# Side-chain swaps in a minibinder against NtaB

The target was the FMN reductase (NADH) NtaB from Actinomycetes.

Target sequence: MAEPDLEAFDKLVSLLDYPVFVVTAAAGGAPAGCLVGFASQASIHPPRFLVGLSEQNHTFRVAAGATHLAVHLFDREHIDVVELFGSRSGDTVNKFDRCTWHLGPARTPILDDAAAWFVGRILDRFPLGDHVGYLLEPVDGSMPHQLERWVSFRDVRDLPPGHEA

Starting binder sequence: RYFGDEGTDEEWDRAVAAPVEVYGEGPNKAELLDIFEKMRNASEEEYSKHARELVEFIRRVERARQ

Folding the sequences together gives this model.
Amino acid sequence: MAEPDLEAFDKLVSLLDYPVFVVTAAAGGAPAGCLVGFASQASIHPPRFLVGLSEQNHTFRVAAGATHLAVHLFDREHIDVVELFGSRSGDTVNKFDRCTWHLGPARTPILDDAAAWFVGRILDRFPLGDHVGYLLEPVDGSMPHQLERWVSFRDVRDLPPGHEA
Amino acid sequence: RYFGDEGTDEEWDRAVAAPVEVYGEGPNKAELLDIFEKMRNASEEEYSKHARELVEFIRRVERARQ
Repeated sequence: MAEPDLEAFDKLVSLLDYPVFVVTAAAGGAPAGCLVGFASQASIHPPRFLVGLSEQNHTFRVAAGATHLAVHLFDREHIDVVELFGSRSGDTVNKFDRCTWHLGPARTPILDDAAAWFVGRILDRFPLGDHVGYLLEPVDGSMPHQLERWVSFRDVRDLPPGHEA
Repeated sequence: RYFGDEGTDEEWDRAVAAPVEVYGEGPNKAELLDIFEKMRNASEEEYSKHARELVEFIRRVERARQ
């Protein structure tokens, strides 16, 4: 197995700090959600947003029946909700039993503690490698207050593994 | 890196039940069930192949609906 030397790429990526999001979906009323680090606006006119879901995530499998995704941004005071949705496999906790949420536009789960969210219609799905990209058209959203301090990748990068009780 | 959400067999069953229900009776539901079964039983090397198959199935069905 011959591998390119990707040391510079790895160093560059390790320096990046960007917002993380919680993405939710539902199929037939069954909600799912996960922490997403691969996300960005992808077009201004028309407005489009791109999120990547790991092929291994339950959210990816539930999204097979979804037409919309909700994308949530959290202030730092609610990092515990972000950590909940970033929990690793091996936990049997239903995340939606440990947070407050409701069905919002297009019957998409909305997390009540989010500082801002939007609902996007899925325009297309793109295999990216170990993630699938979802191209979203925003159709509704909420950001009732100014937001100065949101949860970013650096805030969640250092979560201790294996400390769950 | 990505943030995982992997589950037990029971969580796997719950994750796929609702999408399968959204597809009505007929060949689309049968094909979706087959793809999920392949994913569930796949080796690491084969999992992404079946995940891509899932994406292509969804895209085909969506084009036919709209």

All structures and outcomes here were computed, and none was measured.

## E11→L

E11, in the binder's first helix, only grazed target H58, T92 and V93. Its leucine mutant was predicted to bind on a par with the parent sequence, the best design so far, and was not kept. Leucine found no lasting partner, suggesting that the position offered little for a hydrophobic group to cover.

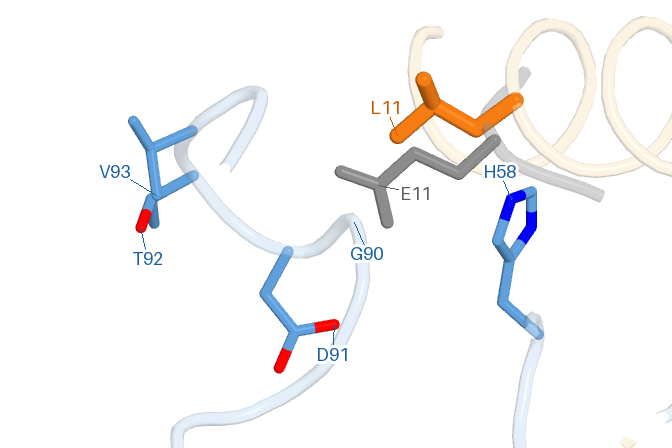
E11→L is shown with the old side chain in gray, the new one in orange, and target residues including H58, T92 and V93 in blue. The close-ups each come from a single predicted structure, whose polar contacts are dashed; the description keeps to bonds found in a majority of the models.

## F3→N

F3, in the binder's N-terminal loop, lay against target L35, F153 and V156, and its backbone hydrogen-bonded to target N57. With F3→N, the binder appeared to bind just as tightly in the prediction, so the parent sequence stood. Asparagine met target H163 instead, which implied that the ring's hydrophobic contacts were dispensable.

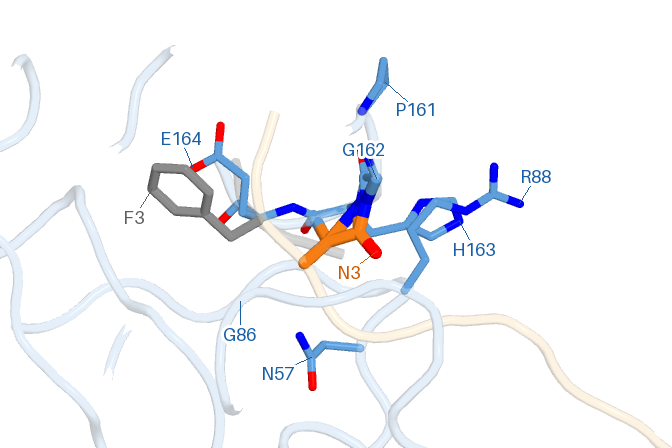
F3→N is shown with target N57, R88 and H163.

## R59→A

R59, in the binder's third helix, formed a salt bridge with target D124. Binding was computed for the alanine mutant, and the result was parity with the parent sequence, which was retained. Alanine made no stable contact. The bridge may have been worth little, as is common where water competes for the charges.

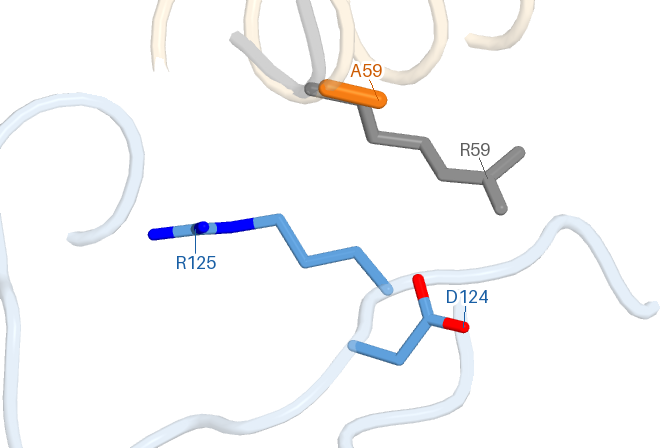
R59→A is shown beside target D124 and R125.

## E6→V

The binder's loop residue E6 rested against target Q56. Once valine replaced it, the binder was expected to bind as before, and the swap was set aside. Valine only brushed target Q56 and R61, so the glutamate side chain seemed unnecessary.

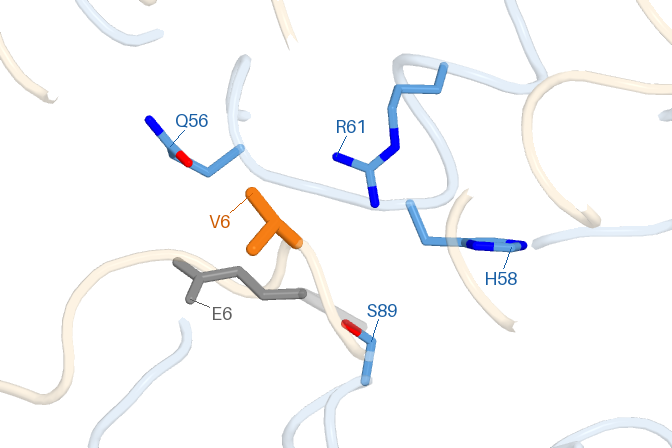
E6→V is shown near target Q56, H58 and R61.

## E6→P

The same glutamate, the neighbour of target Q56, was next swapped for proline. This mutant was predicted to bind more loosely than the parent sequence and was dropped.

Proline contacted target R88 and made a backbone hydrogen bond to target R61, gains that did not explain the loss. Since valine had been tolerated, the proline ring may have restricted the loop's backbone unfavorably.

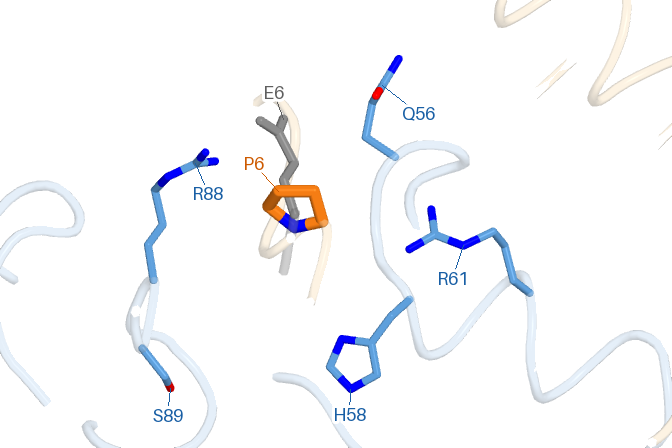
E6→P is shown with target Q56, R61 and R88.

## D5→R

Binder D5, also in the loop, lay against target N57 and H58, hydrogen-bonded to both through its backbone, and formed a salt bridge with target K95. With D5→R, modelled binding appeared about as tight as before, and the parent sequence remained.

Arginine gave up those interactions and merely skimmed target Q56, R88, S89 and E164. Tolerance of a charge reversal suggested that this well-connected residue had contributed little overall.

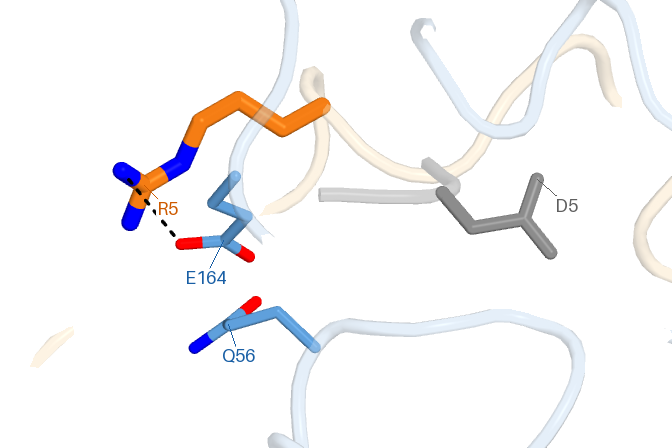
D5→R is shown near target Q56 and E164, with the old binder laid onto the new pose.

## A18→D

A18, in the binder's first helix, sat against target A27. When the aspartate mutant was examined, the result was a predicted loss of binding relative to the parent sequence, and it was discarded.

Aspartate kept the contact with target A27 and added a hydrogen bond to the backbone of target G29. That bond probably failed to repay the cost of bringing a larger, charged group so close to the target.

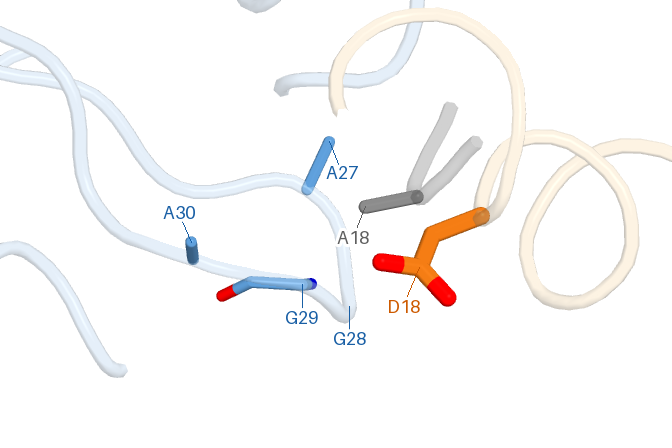
A18→D is shown beside target A27, G28, G29 and A30.

## A18→G

Swapping binder A18 for glycine removed the methyl group next to target A27. Once this change was made, the binder was predicted to bind more tightly, and the mutant became the parent sequence.

Glycine only grazed target A27 and G28, and the binder shifted. Its E11 reached target D91, while its Y2 left target S54 and its F3 left target L35 and F153. Removing the side chain may have let the helix settle more comfortably, a reading consistent with the aspartate result.

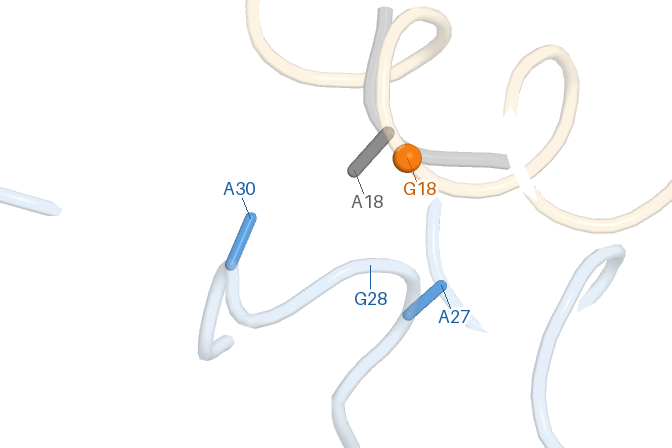
A18→G is shown beside target A27, G28 and A30.

## Y2→H

In the new parent sequence, loop residue Y2 had no stable target partner. The histidine mutant was computed to bind about equally well and was not carried forward. Histidine made only glancing contact with target H131 and G162, apparently too little to matter.

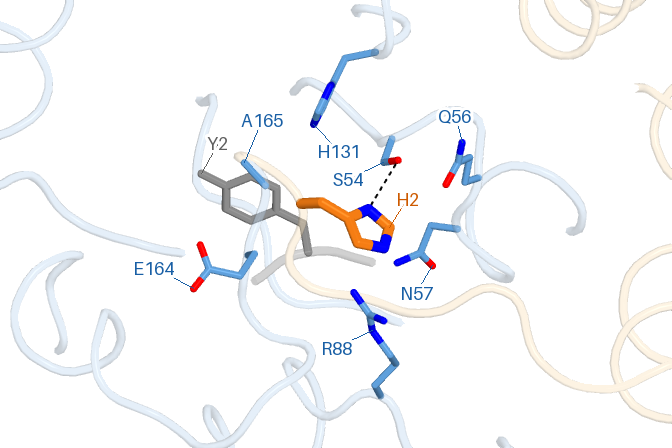
Y2→H is shown with target S54, Q56, N57 and H131.

## Y2→F

Phenylalanine removed the hydroxyl from the binder's unengaged Y2. With Y2→F, predicted binding was just as tight, and tyrosine stayed. The new residue hydrogen-bonded to target R88 through its backbone, an interaction that required no particular ring and brought no evident benefit.

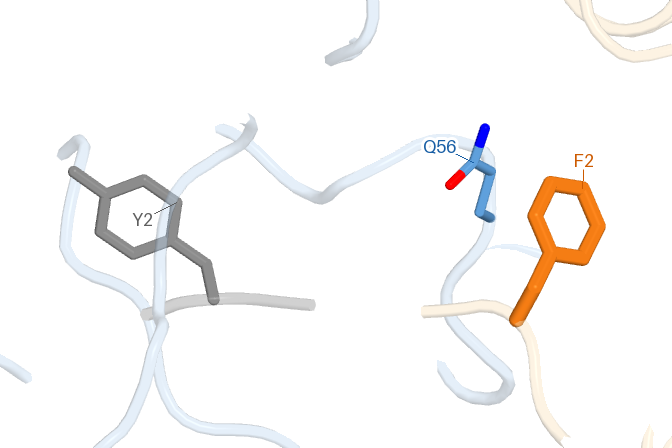
Y2→F is shown near target Q56, with the old binder laid onto the new pose.

## G18→M

Binder G18, which scarcely reached target A27 and G28, was swapped for methionine. The binding prediction showed a large loss relative to the parent sequence, so glycine was retained.

Methionine pressed against target A27 and G65, and the pose moved. The binder's loop gained contacts, but in its first helix E11, A15 and P19 parted from target D91, H58 and A27, respectively. The long side chain probably wedged the helix out of place. Glycine, alanine, aspartate and methionine together suggested that bulk at this position was costly.

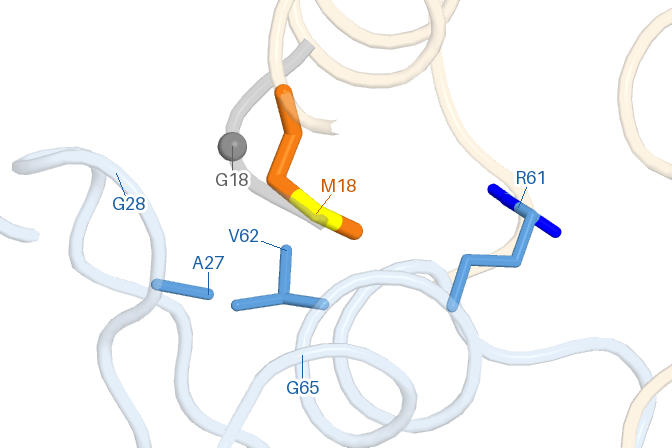
G18→M is shown with target A27, G28, V62 and G65.

## A51→F

A51, in the binder's third helix, nestled against target E55 and F60. Once phenylalanine took its place, the binder was predicted to bind far more loosely, and the swap was rejected. The mutant could not be placed reliably on the target, so its contacts were unknown. Most likely the ring could not fit a space suited to a methyl group.

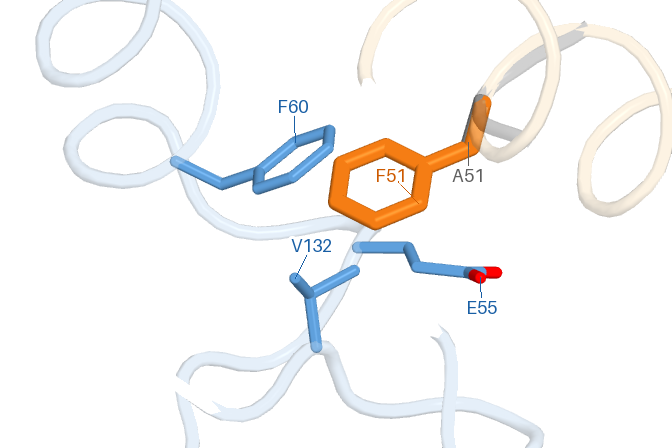
A51→F is shown laid onto the earlier design's pose, with target E55, F60 and V132.

## Y2→V

Binder Y2, still lacking a steady partner, was swapped for the smaller, branched valine. Expected binding was on a par with the parent sequence, which stayed in place. Valine lightly touched target S54, and binder E11 lost target D91. Position 2 seemed to have no need of an aromatic ring.

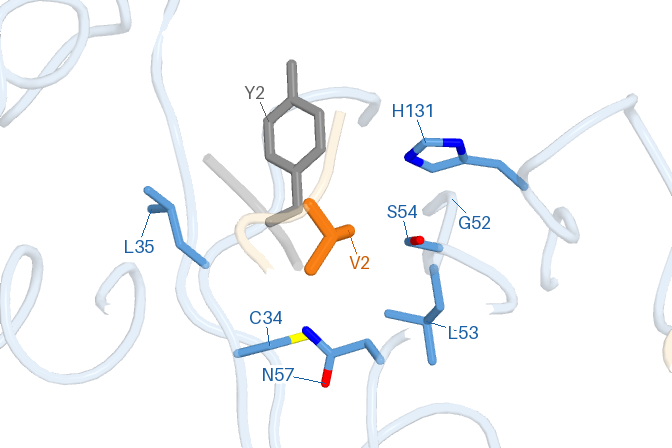
Y2→V is shown with target L35, S54, N57 and H131.

## A15→Q

A15, in the binder's first helix, leaned on target H58. With A15→Q, the modelled binder held the target about as tightly, and alanine was kept.

Glutamine preserved that contact and hydrogen-bonded to target R61, while the pose shifted and binder E11 left target D91. The new bond may have done little more than replace the amide's bonds to water.

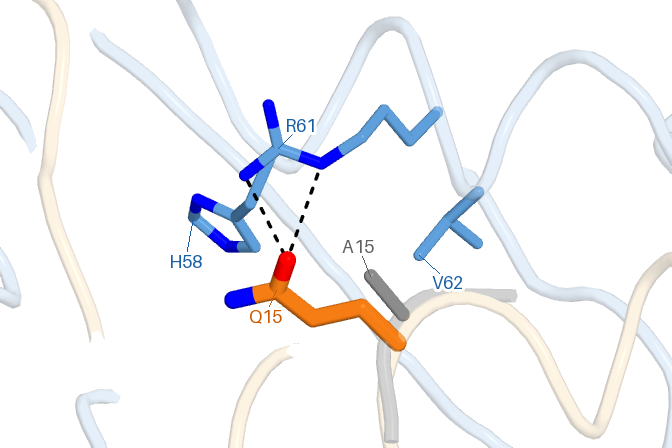
A15→Q is shown beside target H58, R61 and V62.

## I58→V

I58, in the binder's third helix, lay against target A64 and R125. Computed binding for the valine mutant matched that of the parent sequence, which was left unchanged. Valine reached the same partners, so a branched hydrophobic side chain one carbon smaller appeared sufficient.

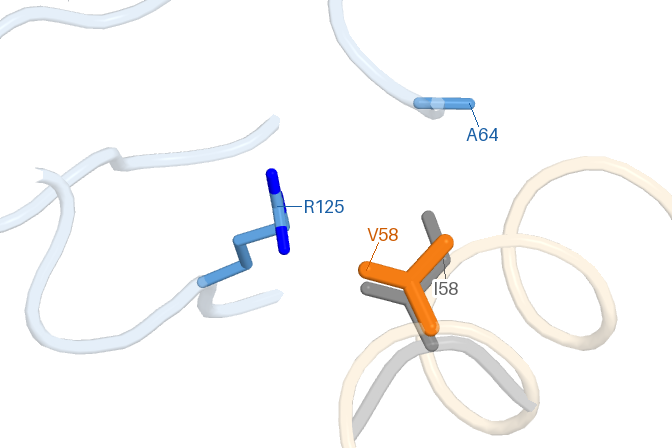
I58→V is shown with target A64 and R125.

## P19→A

P19, in the binder's first helix, contacted target A27, V62, A64 and G65. Once it was swapped for alanine, the binder was predicted to bind more tightly, and A18→G + P19→A became the parent sequence.

Alanine retained only target A64, but the binder moved into a new position. Its R14 met target A30, its V22 met target G65, and its A15 exchanged target H58 for V62. Binder E11 and L54 lost target D91 and A64, respectively. Proline lacks the amide hydrogen that a helix uses for backbone bonding, so alanine may have allowed a more regular helix that fitted the target better.

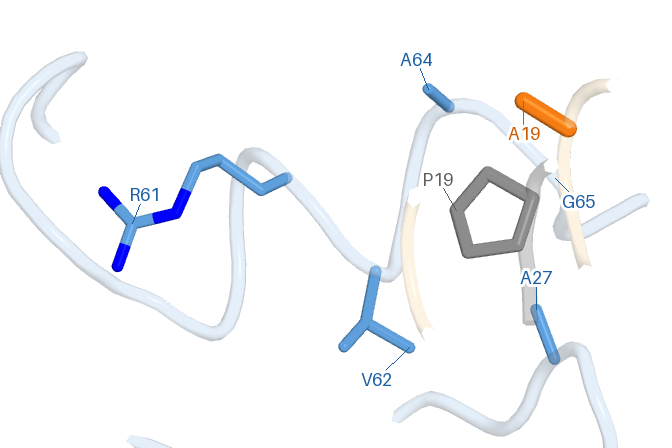
P19→A is shown with target A27, V62, A64 and G65.

## A51→G

Glycine removed the methyl group that binder A51 placed against target E55 and F60. The mutant was predicted to bind more loosely than the parent sequence and was not kept.

Glycine hardly reached either residue, and binder Y47 lost its hydrogen bond to the backbone of target E55. New contacts elsewhere, including a salt bridge from binder E6 to target R88, evidently did not compensate. Taken with the phenylalanine result, this suggested a small space that alanine filled well, although glycine may also have destabilized the helix.

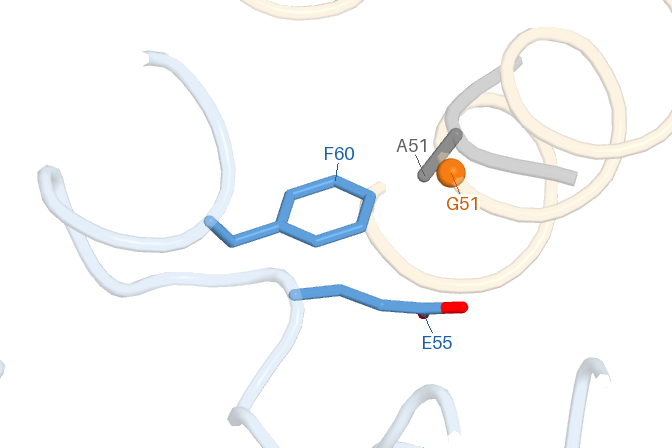
A51→G is shown beside target E55 and F60.

## Y2→H in the A18→G + P19→A background

Binder Y2, now just brushing target Q56, was again swapped for histidine. With Y2→H, predicted binding was essentially unchanged, and the parent sequence stood. Histidine formed a hydrogen bond to target S54, but a bond so near a probably mobile chain end seemed to add little.

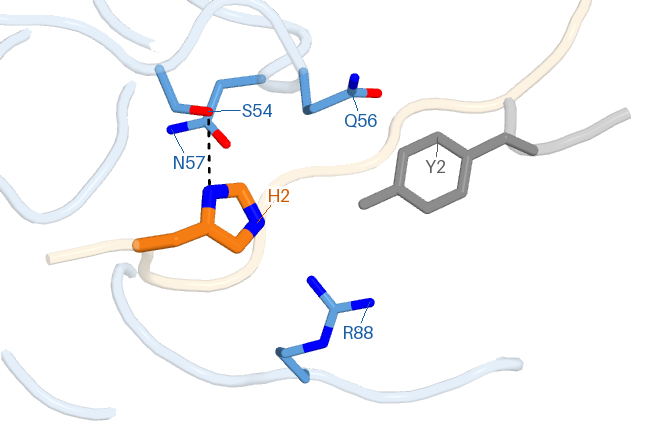
Y2→H is shown near target S54, Q56, N57 and R88, with the old binder laid onto the new pose.

## A18→G + P19→A

The best design overall carried A18→G + P19→A. It was predicted to bind far better than the starting binder, and its interface was modelled with confidence.

Final binder sequence: RYFGDEGTDEEWDRAVAGAVEVYGEGPNKAELLDIFEKMRNASEEEYSKHARELVEFIRRVERARQ

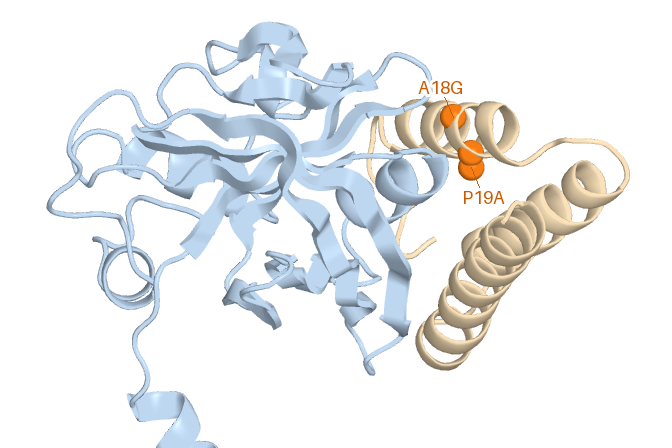
The whole final complex is shown with the target in pale blue, the binder in pale orange, and the A18→G + P19→A swaps as orange spheres.

The predictions favored a binder whose third helix covered target F60 and its surroundings with nonpolar side chains. Binder A51, L54 and V55 met that ring, V55 also reached target R125, P127 and V132, and either isoleucine or valine served at binder position 58. Position 51 did best with alanine. Alongside, binder Y47 and S48 hydrogen-bonded to target E55, and binder W12 and M39 lay against target R61. These residues, like L54 and V55, were never swapped, so their importance was inferred from contacts alone.

In the first helix, the predictions favored small residues facing target A27 and the stretch from V62 to G65: glycine at binder position 18 and, with it, alanine at 19. The choices to avoid were aspartate or methionine at 18, proline at 6 or 19, and either a bulky ring or glycine at 51. The other swaps in the N-terminal loop, an added hydrogen bond at position 15 and removal of the salt bridge at 59 made little predicted difference. Close fit of the helices appeared to matter more to this target than extra polar contacts.